User: The target is an HTH arsR-type domain-containing protein from Methanobacterium.

Target sequence: MLTEFFRNYPRIRVIDLLLSHPYTEYSKKDIAECADIARGTLYEFFDELNKYKLIKPTRKIGNTQLYSIDMDSLAVKALNAFQNILAATGIGEEVEVHGEVEDIDGLFNDIDKIFEDEMGSR

Starting nanobody, numbered sequentially: QVQLVESGGGLVQAGDSLRLSCAASGRTDGIFFMGWFRQAPGKERERVASILIGIGVIDYADSVKGRFTISRDNAKRTLYLQMNTLKPEDTAVYYCAALEVDMAPYWGQGTQVTVSS

The two are predicted to dock like this:
């Protein structure tokens, strides 16, 4: 869990929620409730989640827009790889290695592409 | 927001050492990646050394392995690059970079390293 490694900030709680439920669609209200944060707090950073391609709009029910994690984005692929490396290294654990050199190389390559896209867009 | 400020660049001779520093300030608690990139004139920017924050996984470009060492002072929020056995090919602007867990990227303004024969 990212909240175990980072501080339990609202943004981190929301990212952790989304990574843990990759097939769930949420309204903004659902995200705030499930992450246990105020809706006003969510609105302070929600647009950044879309800007950095962590989430995507899926469908509307009435006037309510639903969102899910964007599993196809480079950002989510990199974040999943990082989370897998965290799990494999076992924070505070000493045993076993499963996230090997290729998973680590893959993450750094994805990070390179994230920075290249940012530079290319400007 | 995160601000990155590099320092420690300069003009040196081949074989010399330099130590670069990158001070991070602002909303730094969500940073999971920091690294050093460099860009020589007329070339693409390339990552030379990087670290995954907290778990300490380090990656080096093949061209600098054994010569450069990345390290971090957690208390000071400072990333270092110790560059030993410098070559003219290492001449570039060196940039500090960071990535937050929400995938927001940040760059410093760069510091020039010039290695003369």
């Amino acid at each position: 869990m990212l909240t175990e490694f980072f501080r339990n900030y609202p943004r981190i709680r929301v990212i952790d929620l989304l990574l843990s439920h990759p097939y769930t669609e949420y309204s903004k209200k659902d995200i705030a409730e499930c992450a246990d944060i105020a809706r006003g707090t969510l609105y302070e950073f929600f647009d950044e989640l879309n800007k950095y391609k962590l989430i995507k709009p899926t469908r509307k029910i009435g006037n309510t827009q639903l969102y899910s994690i964007d599993m196809d984005s480079l950002a989510v692929k990199a974040l999943n790889a990082f989370q897998n490396i965290l799990a494999a290294t076992g924070i505070g654990e000493e045993v076993e290695v499963h996230g090997e050199v290729e998973d680590i190389d893959g993450l750094f390559n994805d990070i390179d592409k994230i920075f290249e896209d940012e530079m290319g867009s400007r | 927001q995160v601000q990155l400020v590099e320092s420690g660049g300069g003009l040196v001779q081949a074989g010399d050492s330099l130590r670069l520093s990158c001070a991070a300030s602002g909303r730094t608690d969500g940073i999971f990646f920091m690294g050093w990139f460099r860009q020589a004139p007329g070339k693409e920017r390339e990552r030379v050394a990087s670290i995954l924050i907290g778990i300490g996984v380090i990656d080096y470009a093949d061209s600098v392995k054994g010569r450069f060492t990345i390290s971090r002072d957690n208390a000071k929020r400072t990333l270092y690059l110790q560059m030993n056995t410098l070559k003219p090919e290492d001449t570039a602007v060196y940039y500090c970079a960071a990535l937050e867990v929400d995938m927001a990227p940040y760059w410093g303004q760069g510091t020039q390293v010039t290695v003369s024969s």

Model: Every structure and binding outcome here comes from computation, and none has been measured.

User: The first round puts histidine in place of Phe33 in the binder's CDR1, which rests against the target's Phe108, Ile111 and Phe115. What happens?

Model: Predicted binding is much weaker, and the model cannot place the binder reliably. A smaller, more polar ring probably suits this oily patch poorly. The starting design remains the parent, the best so far.

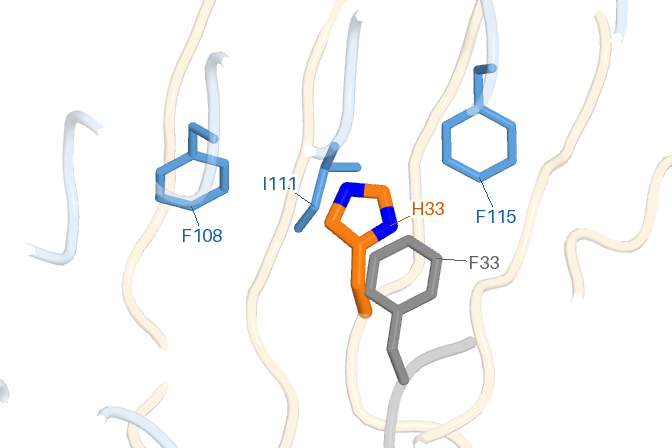
Histidine in place of Phe33 near Phe108, Ile111 and Phe115, with the old side chain gray, the new one orange and target residues blue. The close-ups each come from a single predicted structure, whose polar contacts are dashed; the discussion ignores those that don't recur across predictions.

User: What about valine in place of Ile55 in CDR2, which touches the target's Phe5, Ile85 and Leu86?

Model: The calculation favors it, and it becomes the parent. Valine keeps Ile85 and Leu86 but lets go of Phe5, while the binder's Val57 and Met103 gain the target's Val97 and Leu54, respectively. The shorter side chain may let the binder settle differently.

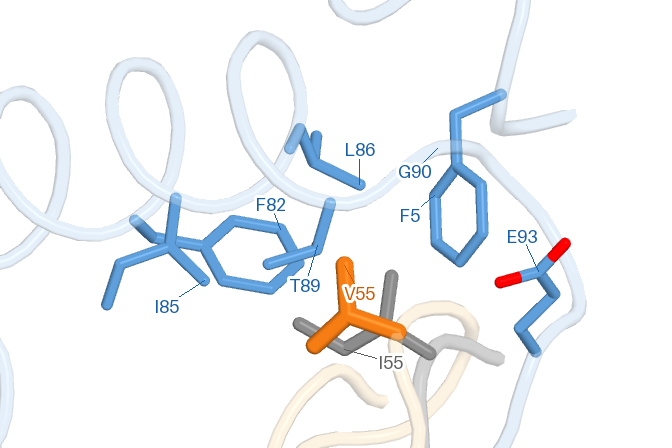
Valine in place of Ile55, with target Phe5, Ile85 and Leu86.

User: Next come arginine in place of Ser50 in CDR2, and glycine in place of Pro105 and serine in place of Tyr106 in CDR3. Ser50 grazes the target's Phe108, Tyr106 grazes Phe115, and Pro105 lies against Tyr52, Phe115 and Glu118.

Model: Predicted affinity is far lower. Arg50 forms a salt bridge with the target's Asp112, but Gly105 and Ser106 make only faint contact, and the binder's framework loses contacts with Phe108, Phe115 and Met119. Removing proline may loosen CDR3, though no change is isolated.

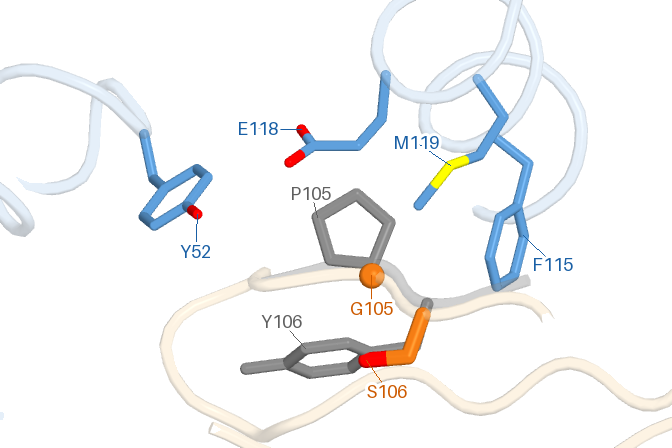
Glycine in place of Pro105 and serine in place of Tyr106, with target Tyr52, Phe115 and Glu118.

User: And tryptophan in place of Phe32 in CDR1, which meets the target's Phe6, Phe82 and Ile111?

Model: This is predicted to stabilize the complex, so Trp32 joins Val55 in the parent. It keeps those partners and also reaches the target's Ala78, Leu79 and Leu107. The larger ring seems to fill a hydrophobic hollow better, outweighing lost salt bridges to the target's Arg7 and Arg11.

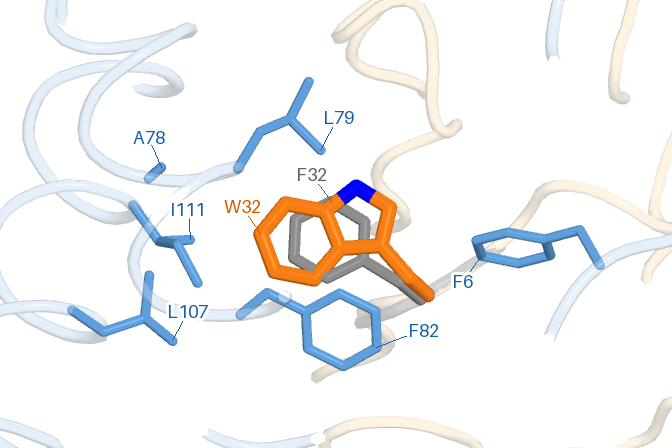
Tryptophan in place of Phe32, among target Phe6, Leu79, Phe82, Leu107 and Ile111.

User: How about phenylalanine in place of Val101 in CDR3? Valine sits against the target's Phe6, Ile12, Ile15 and Leu79.

Model: Predicted binding is weaker. The ring gains the target's Leu2 and Phe82 but gives up Ile15 and Leu79, and the binder's Trp32 loses Phe6 and Ala78. The two bulky rings may compete for space.

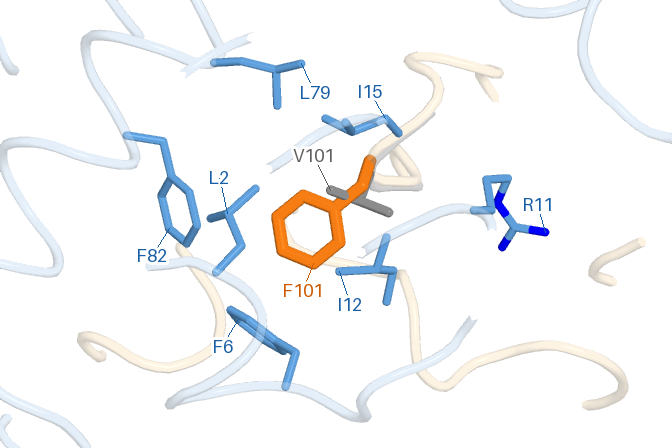
Phenylalanine in place of Val101, with target Leu2, Phe6, Ile12 and Phe82.

User: This round has asparagine in place of Asp29 in CDR1, tyrosine in place of Ser50, and glycine in place of Ala104 in CDR3. Asp29 hydrogen-bonds to the target's Tyr9, Ser50 skims Phe108, and Ala104 touches Tyr52.

Model: The calculation strongly disfavors the set and finds no dependable binding arrangement. Tyrosine might crowd the target's Phe108 and glycine might slacken CDR3, but the effects cannot be separated.

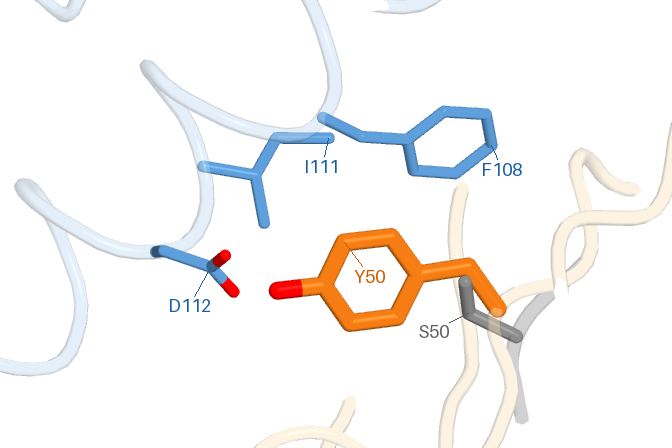
Tyrosine in place of Ser50, overlaid on the parent's pose near target Phe108, Ile111 and Asp112.

User: Within CDR3, take leucine in place of Val101, serine in place of Asp102 and arginine in place of Ala104. Val101 contacts the target's Phe6, Ile12, Ile15 and Leu79, Asp102 only brushes Glu48 and its surroundings, and Ala104 meets Tyr52.

Model: Predicted affinity is about the same, so the parent stays. Ser102 hydrogen-bonds to the target's Glu48, Arg104 lies against Glu48 and Tyr52, and Leu101 trades Ile15 and Leu79 for Leu2. The binder's Glu100 also approaches the like-charged Glu48, so gains and costs may cancel.

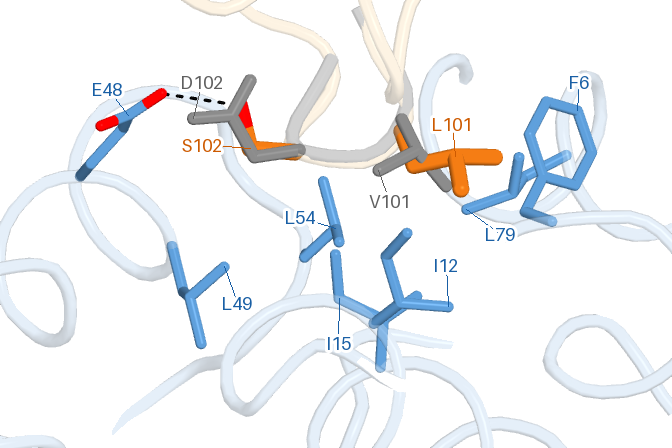
Leucine in place of Val101 and serine in place of Asp102, with target Phe6, Ile12 and Glu48.

User: What of isoleucine in place of Val57 in CDR2, which leans on the target's Ile104 and Phe108?

Model: The calculation shows no real preference, and Val57 stays. Isoleucine touches the same residues, so its extra carbon apparently fits without adding much.

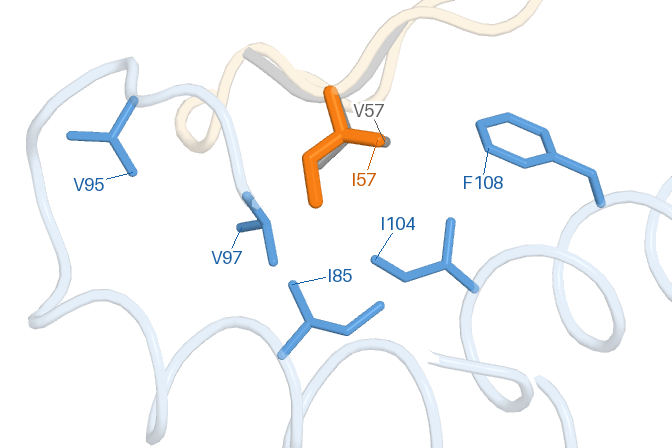
Isoleucine in place of Val57, beside target Ile104 and Phe108.

User: And proline in place of Asp102, which has just glancing contact with the target's Ile15, Glu48, Leu49, Tyr52 and Leu54?

Model: That is predicted to destabilize the complex greatly. Proline sits closer to Ile15, Glu48 and Leu54, but the binder's neighboring Met103 loses Leu54, and its Glu100 nears the negative Glu48. Since serine was tolerated in combination, proline's backbone constraint is a likelier cause than the lost charge.

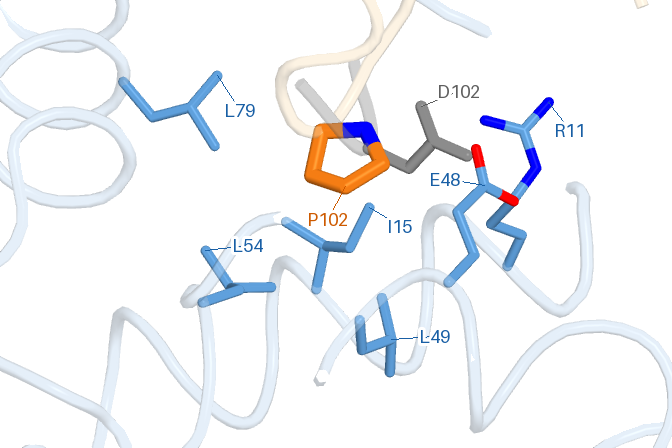
Proline in place of Asp102, with target Ile15, Glu48 and Leu54.

User: Suppose valine goes in place of Ala104, next to the target's Tyr52.

Model: Predicted affinity is lower. Valine still touches Tyr52, while the binder's Asp102 pairs with the target's Arg11 but also approaches Glu48. The contacts give no clear explanation. Arginine was tolerated here in combination, so branching near the backbone may matter more than size.

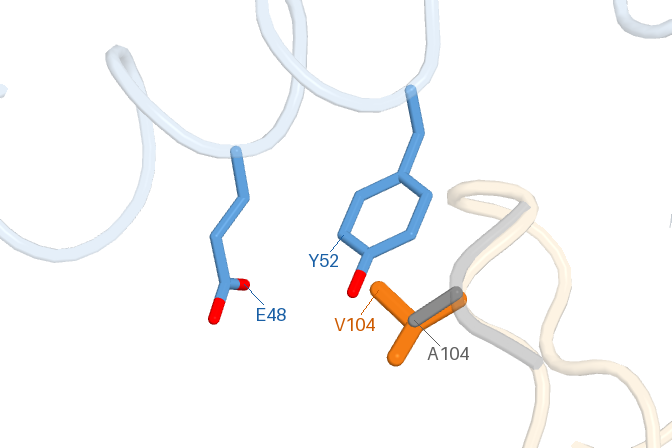
Valine in place of Ala104, near target Glu48 and Tyr52.

User: Now leucine in place of Phe33, with isoleucine in place of Leu99 and asparagine in place of Asp102 in CDR3. Phe33 spans the target's Phe108, Ile111 and Phe115, Leu99 shares Ile111 and Phe115, and Asp102 lightly touches the area around Glu48.

Model: Together they make predicted binding much weaker. Ile99 keeps its partners and Asn102 hydrogen-bonds to Glu48, but Leu33 falls short of Phe115, and the binder's Val55 loses the target's Ile85 and Leu86. Alongside the histidine result, this suggests a need for phenylalanine's large nonpolar ring, though the other changes may contribute.

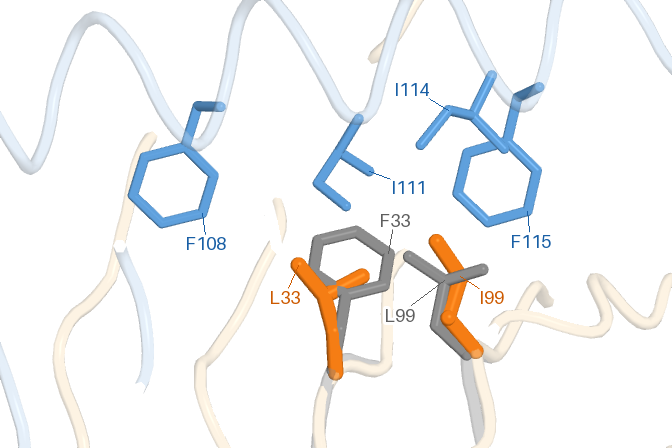
Leucine in place of Phe33 and isoleucine in place of Leu99, with target Phe108, Ile111 and Phe115.

User: What does leucine in place of Val101 do alone, given valine's contacts with the target's Phe6, Ile12, Ile15 and Leu79?

Model: Predicted binding is essentially unchanged, and valine is kept. Leucine again gains Leu2 at the expense of Ile15 and Leu79. Phenylalanine lost those contacts too, so its penalty more likely came from bulk.

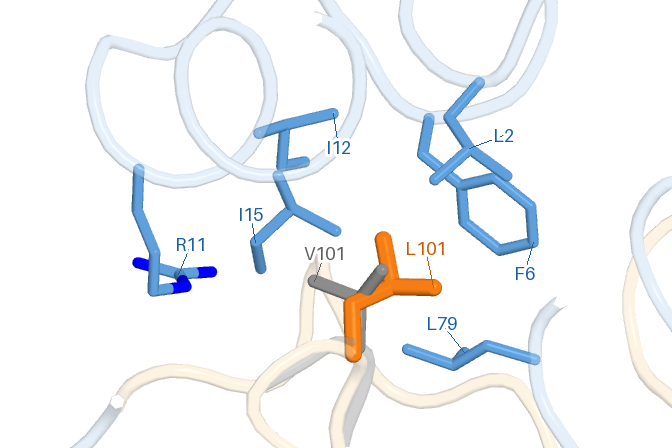
Leucine in place of Val101, with target Leu2, Phe6, Ile12 and Ile15.

User: Consider threonine in place of Gly30 in CDR1, aspartate in place of Ser50 and glycine in place of Pro105. Gly30 skims the target's Phe6 and Arg11, Ser50 skims Phe108, and Pro105 rests on Tyr52, Phe115 and Glu118.

Model: This combination is heavily disfavored by the calculation, with no trustworthy placement of the binder. Aspartate might repel the target's nearby Asp112, and glycine again removes proline's stiffness and contact surface. Either could be responsible.

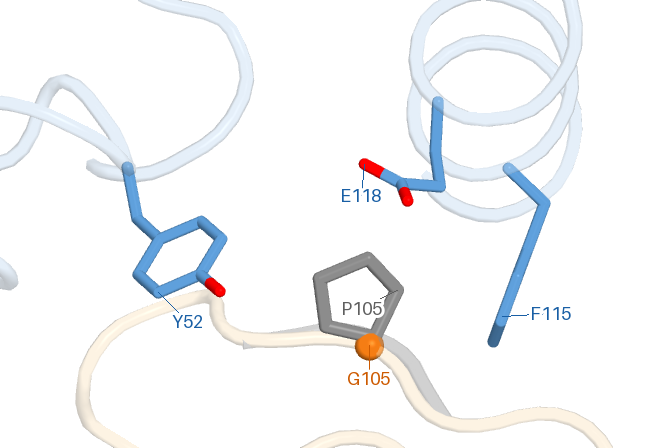
Glycine in place of Pro105, overlaid on the parent's pose by target Tyr52, Phe115 and Glu118.

User: Another round combines glutamine in place of Gly54 in CDR2, isoleucine in place of Val57 and arginine in place of Ala104. Gly54 hardly reaches the target's Phe5, Val57 meets Ile104 and Phe108, and Ala104 meets Tyr52.

Model: Predicted affinity is higher, and all three changes enter the parent. Gln54 lies against the target's Phe6 and Phe82, Ile57 keeps valine's partners, and Arg104 adds a hydrogen bond to Tyr52. The binder's Asp29 also regains its salt bridge with the target's Arg7. Ile57 alone was neutral, which points toward Gln54 or Arg104 without singling out either.

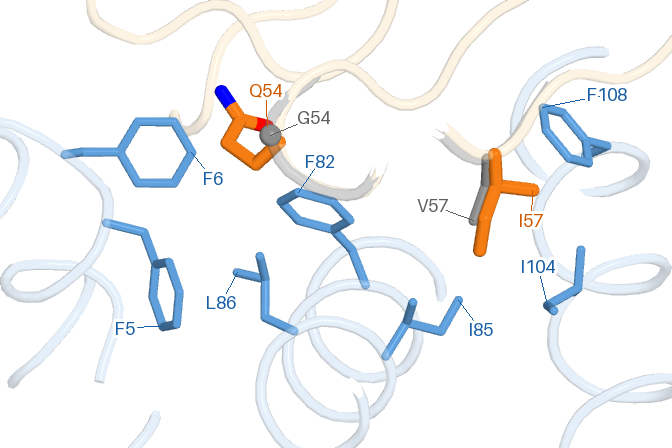
Glutamine in place of Gly54 and isoleucine in place of Val57, with target Phe6, Phe82, Ile104 and Phe108.

User: What about lysine in place of Met103 in CDR3, which nestles against the target's Leu54, Ala75 and Leu79?

Model: The change is predicted to destabilize the complex severely, and no reliable pose emerges. Lysine is similarly long and flexible, but burying its charge among these nonpolar residues is probably costly.

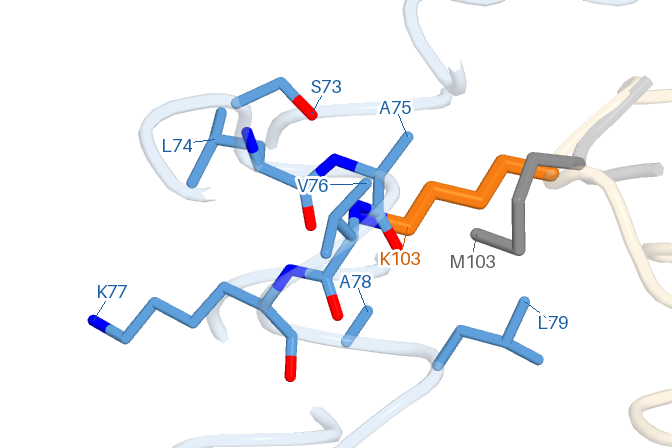
Lysine in place of Met103, overlaid on the parent's pose near target Ala75, Ala78 and Leu79.

User: Then threonine in place of Gly30, alanine in place of Ser50 and isoleucine in place of Val55? Gly30 grazes the target's Phe6 and Arg11, Ser50 grazes Phe108, and Val55 touches Ile85 and Leu86.

Model: Predicted affinity holds roughly level, so the parent is retained. Thr30 reaches the target's Tyr9 and Ile12, Ala50 settles on Phe108, and Ile55 adds Phe82. However, the binder's Leu52 and Gln54 lose Phe82, so the new contacts may merely replace old ones.

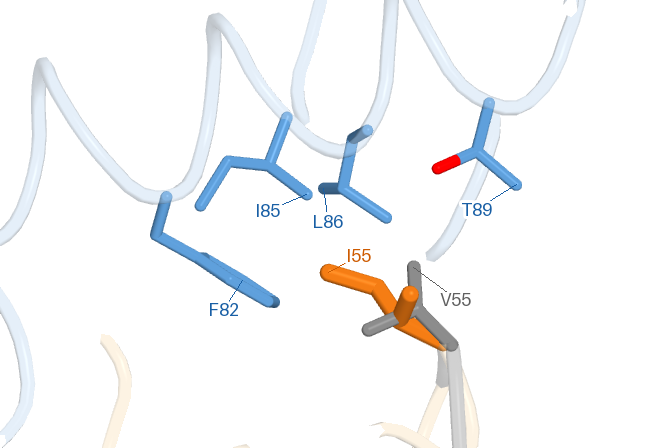
Isoleucine in place of Val55, with target Phe82, Ile85 and Leu86.

User: How do aspartate in place of Gly30, tyrosine in place of Leu99 and alanine in place of Pro105 fare? Gly30 brushes the target's Phe6 and Arg11, Leu99 contacts Ile111 and Phe115, and Pro105 contacts Tyr52, Phe115 and Glu118.

Model: Predicted binding is far weaker, and the binder's position is uncertain. Tyrosine may be too large for leucine's space, and alanine lacks proline's rigidity, but the individual effects are unresolved.

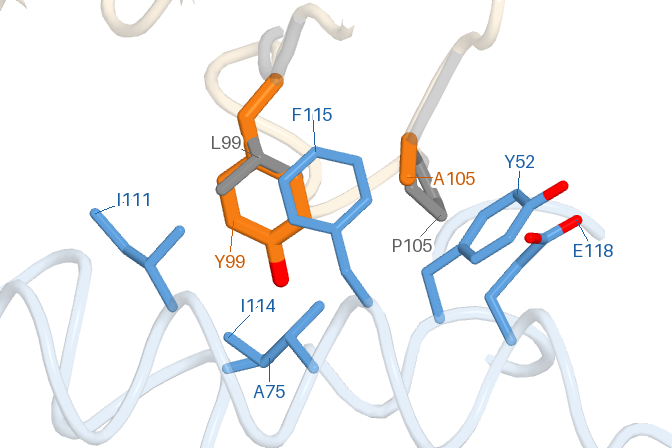
Tyrosine in place of Leu99 and alanine in place of Pro105, overlaid on the parent's pose near target Tyr52, Ile111 and Phe115.

User: Which design comes out best overall?

Model: It is the one carrying Trp32, Gln54, Val55, Ile57 and Arg104. Its predicted binding is much stronger than the starting design's, and its interface is modelled with confidence.

Final sequence: QVQLVESGGGLVQAGDSLRLSCAASGRTDGIWFMGWFRQAPGKERERVASILIQVGIIDYADSVKGRFTISRDNAKRTLYLQMNTLKPEDTAVYYCAALEVDMRPYWGQGTQVTVSS

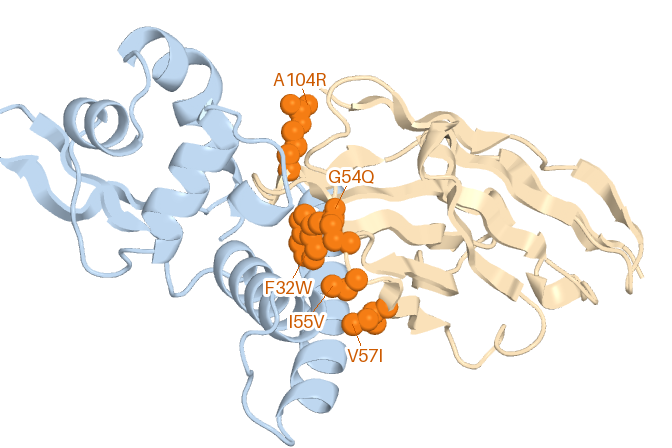
The whole final complex, with the target pale blue, the binder pale orange and the side chains that differ from the start as orange spheres.

User: What does this target want from a binder?

Model: The predictions favor close hydrophobic coverage of its helices. On the binder, that means tryptophan at 32 against the target's Phe6, Phe82, Leu107 and Ile111, phenylalanine at 33 across Phe108, Ile111 and Phe115, and uncharged methionine at 103 against Leu54, Ala75 and Leu79. Modest aliphatic side chains suit the neighboring sites: valine at 55, valine or isoleucine at 57, and valine or leucine at 101. The binder's Leu99, Pro105 and framework residues Phe37 and Trp107 surround the target's Phe115.

Among polar residues, the predictions favor Gln54 and Arg104 as part of a set, with Arg104 hydrogen-bonding to the target's Tyr52. Extra contacts or salt bridges alone do not ensure higher predicted affinity.

The calculation disfavors histidine at binder position 33, phenylalanine at 101, proline at 102, lysine at 103 and valine at 104. Replacing Leu99 or Pro105, or putting a bulky or charged residue at 50, also looks risky, though that evidence comes only from combined changes.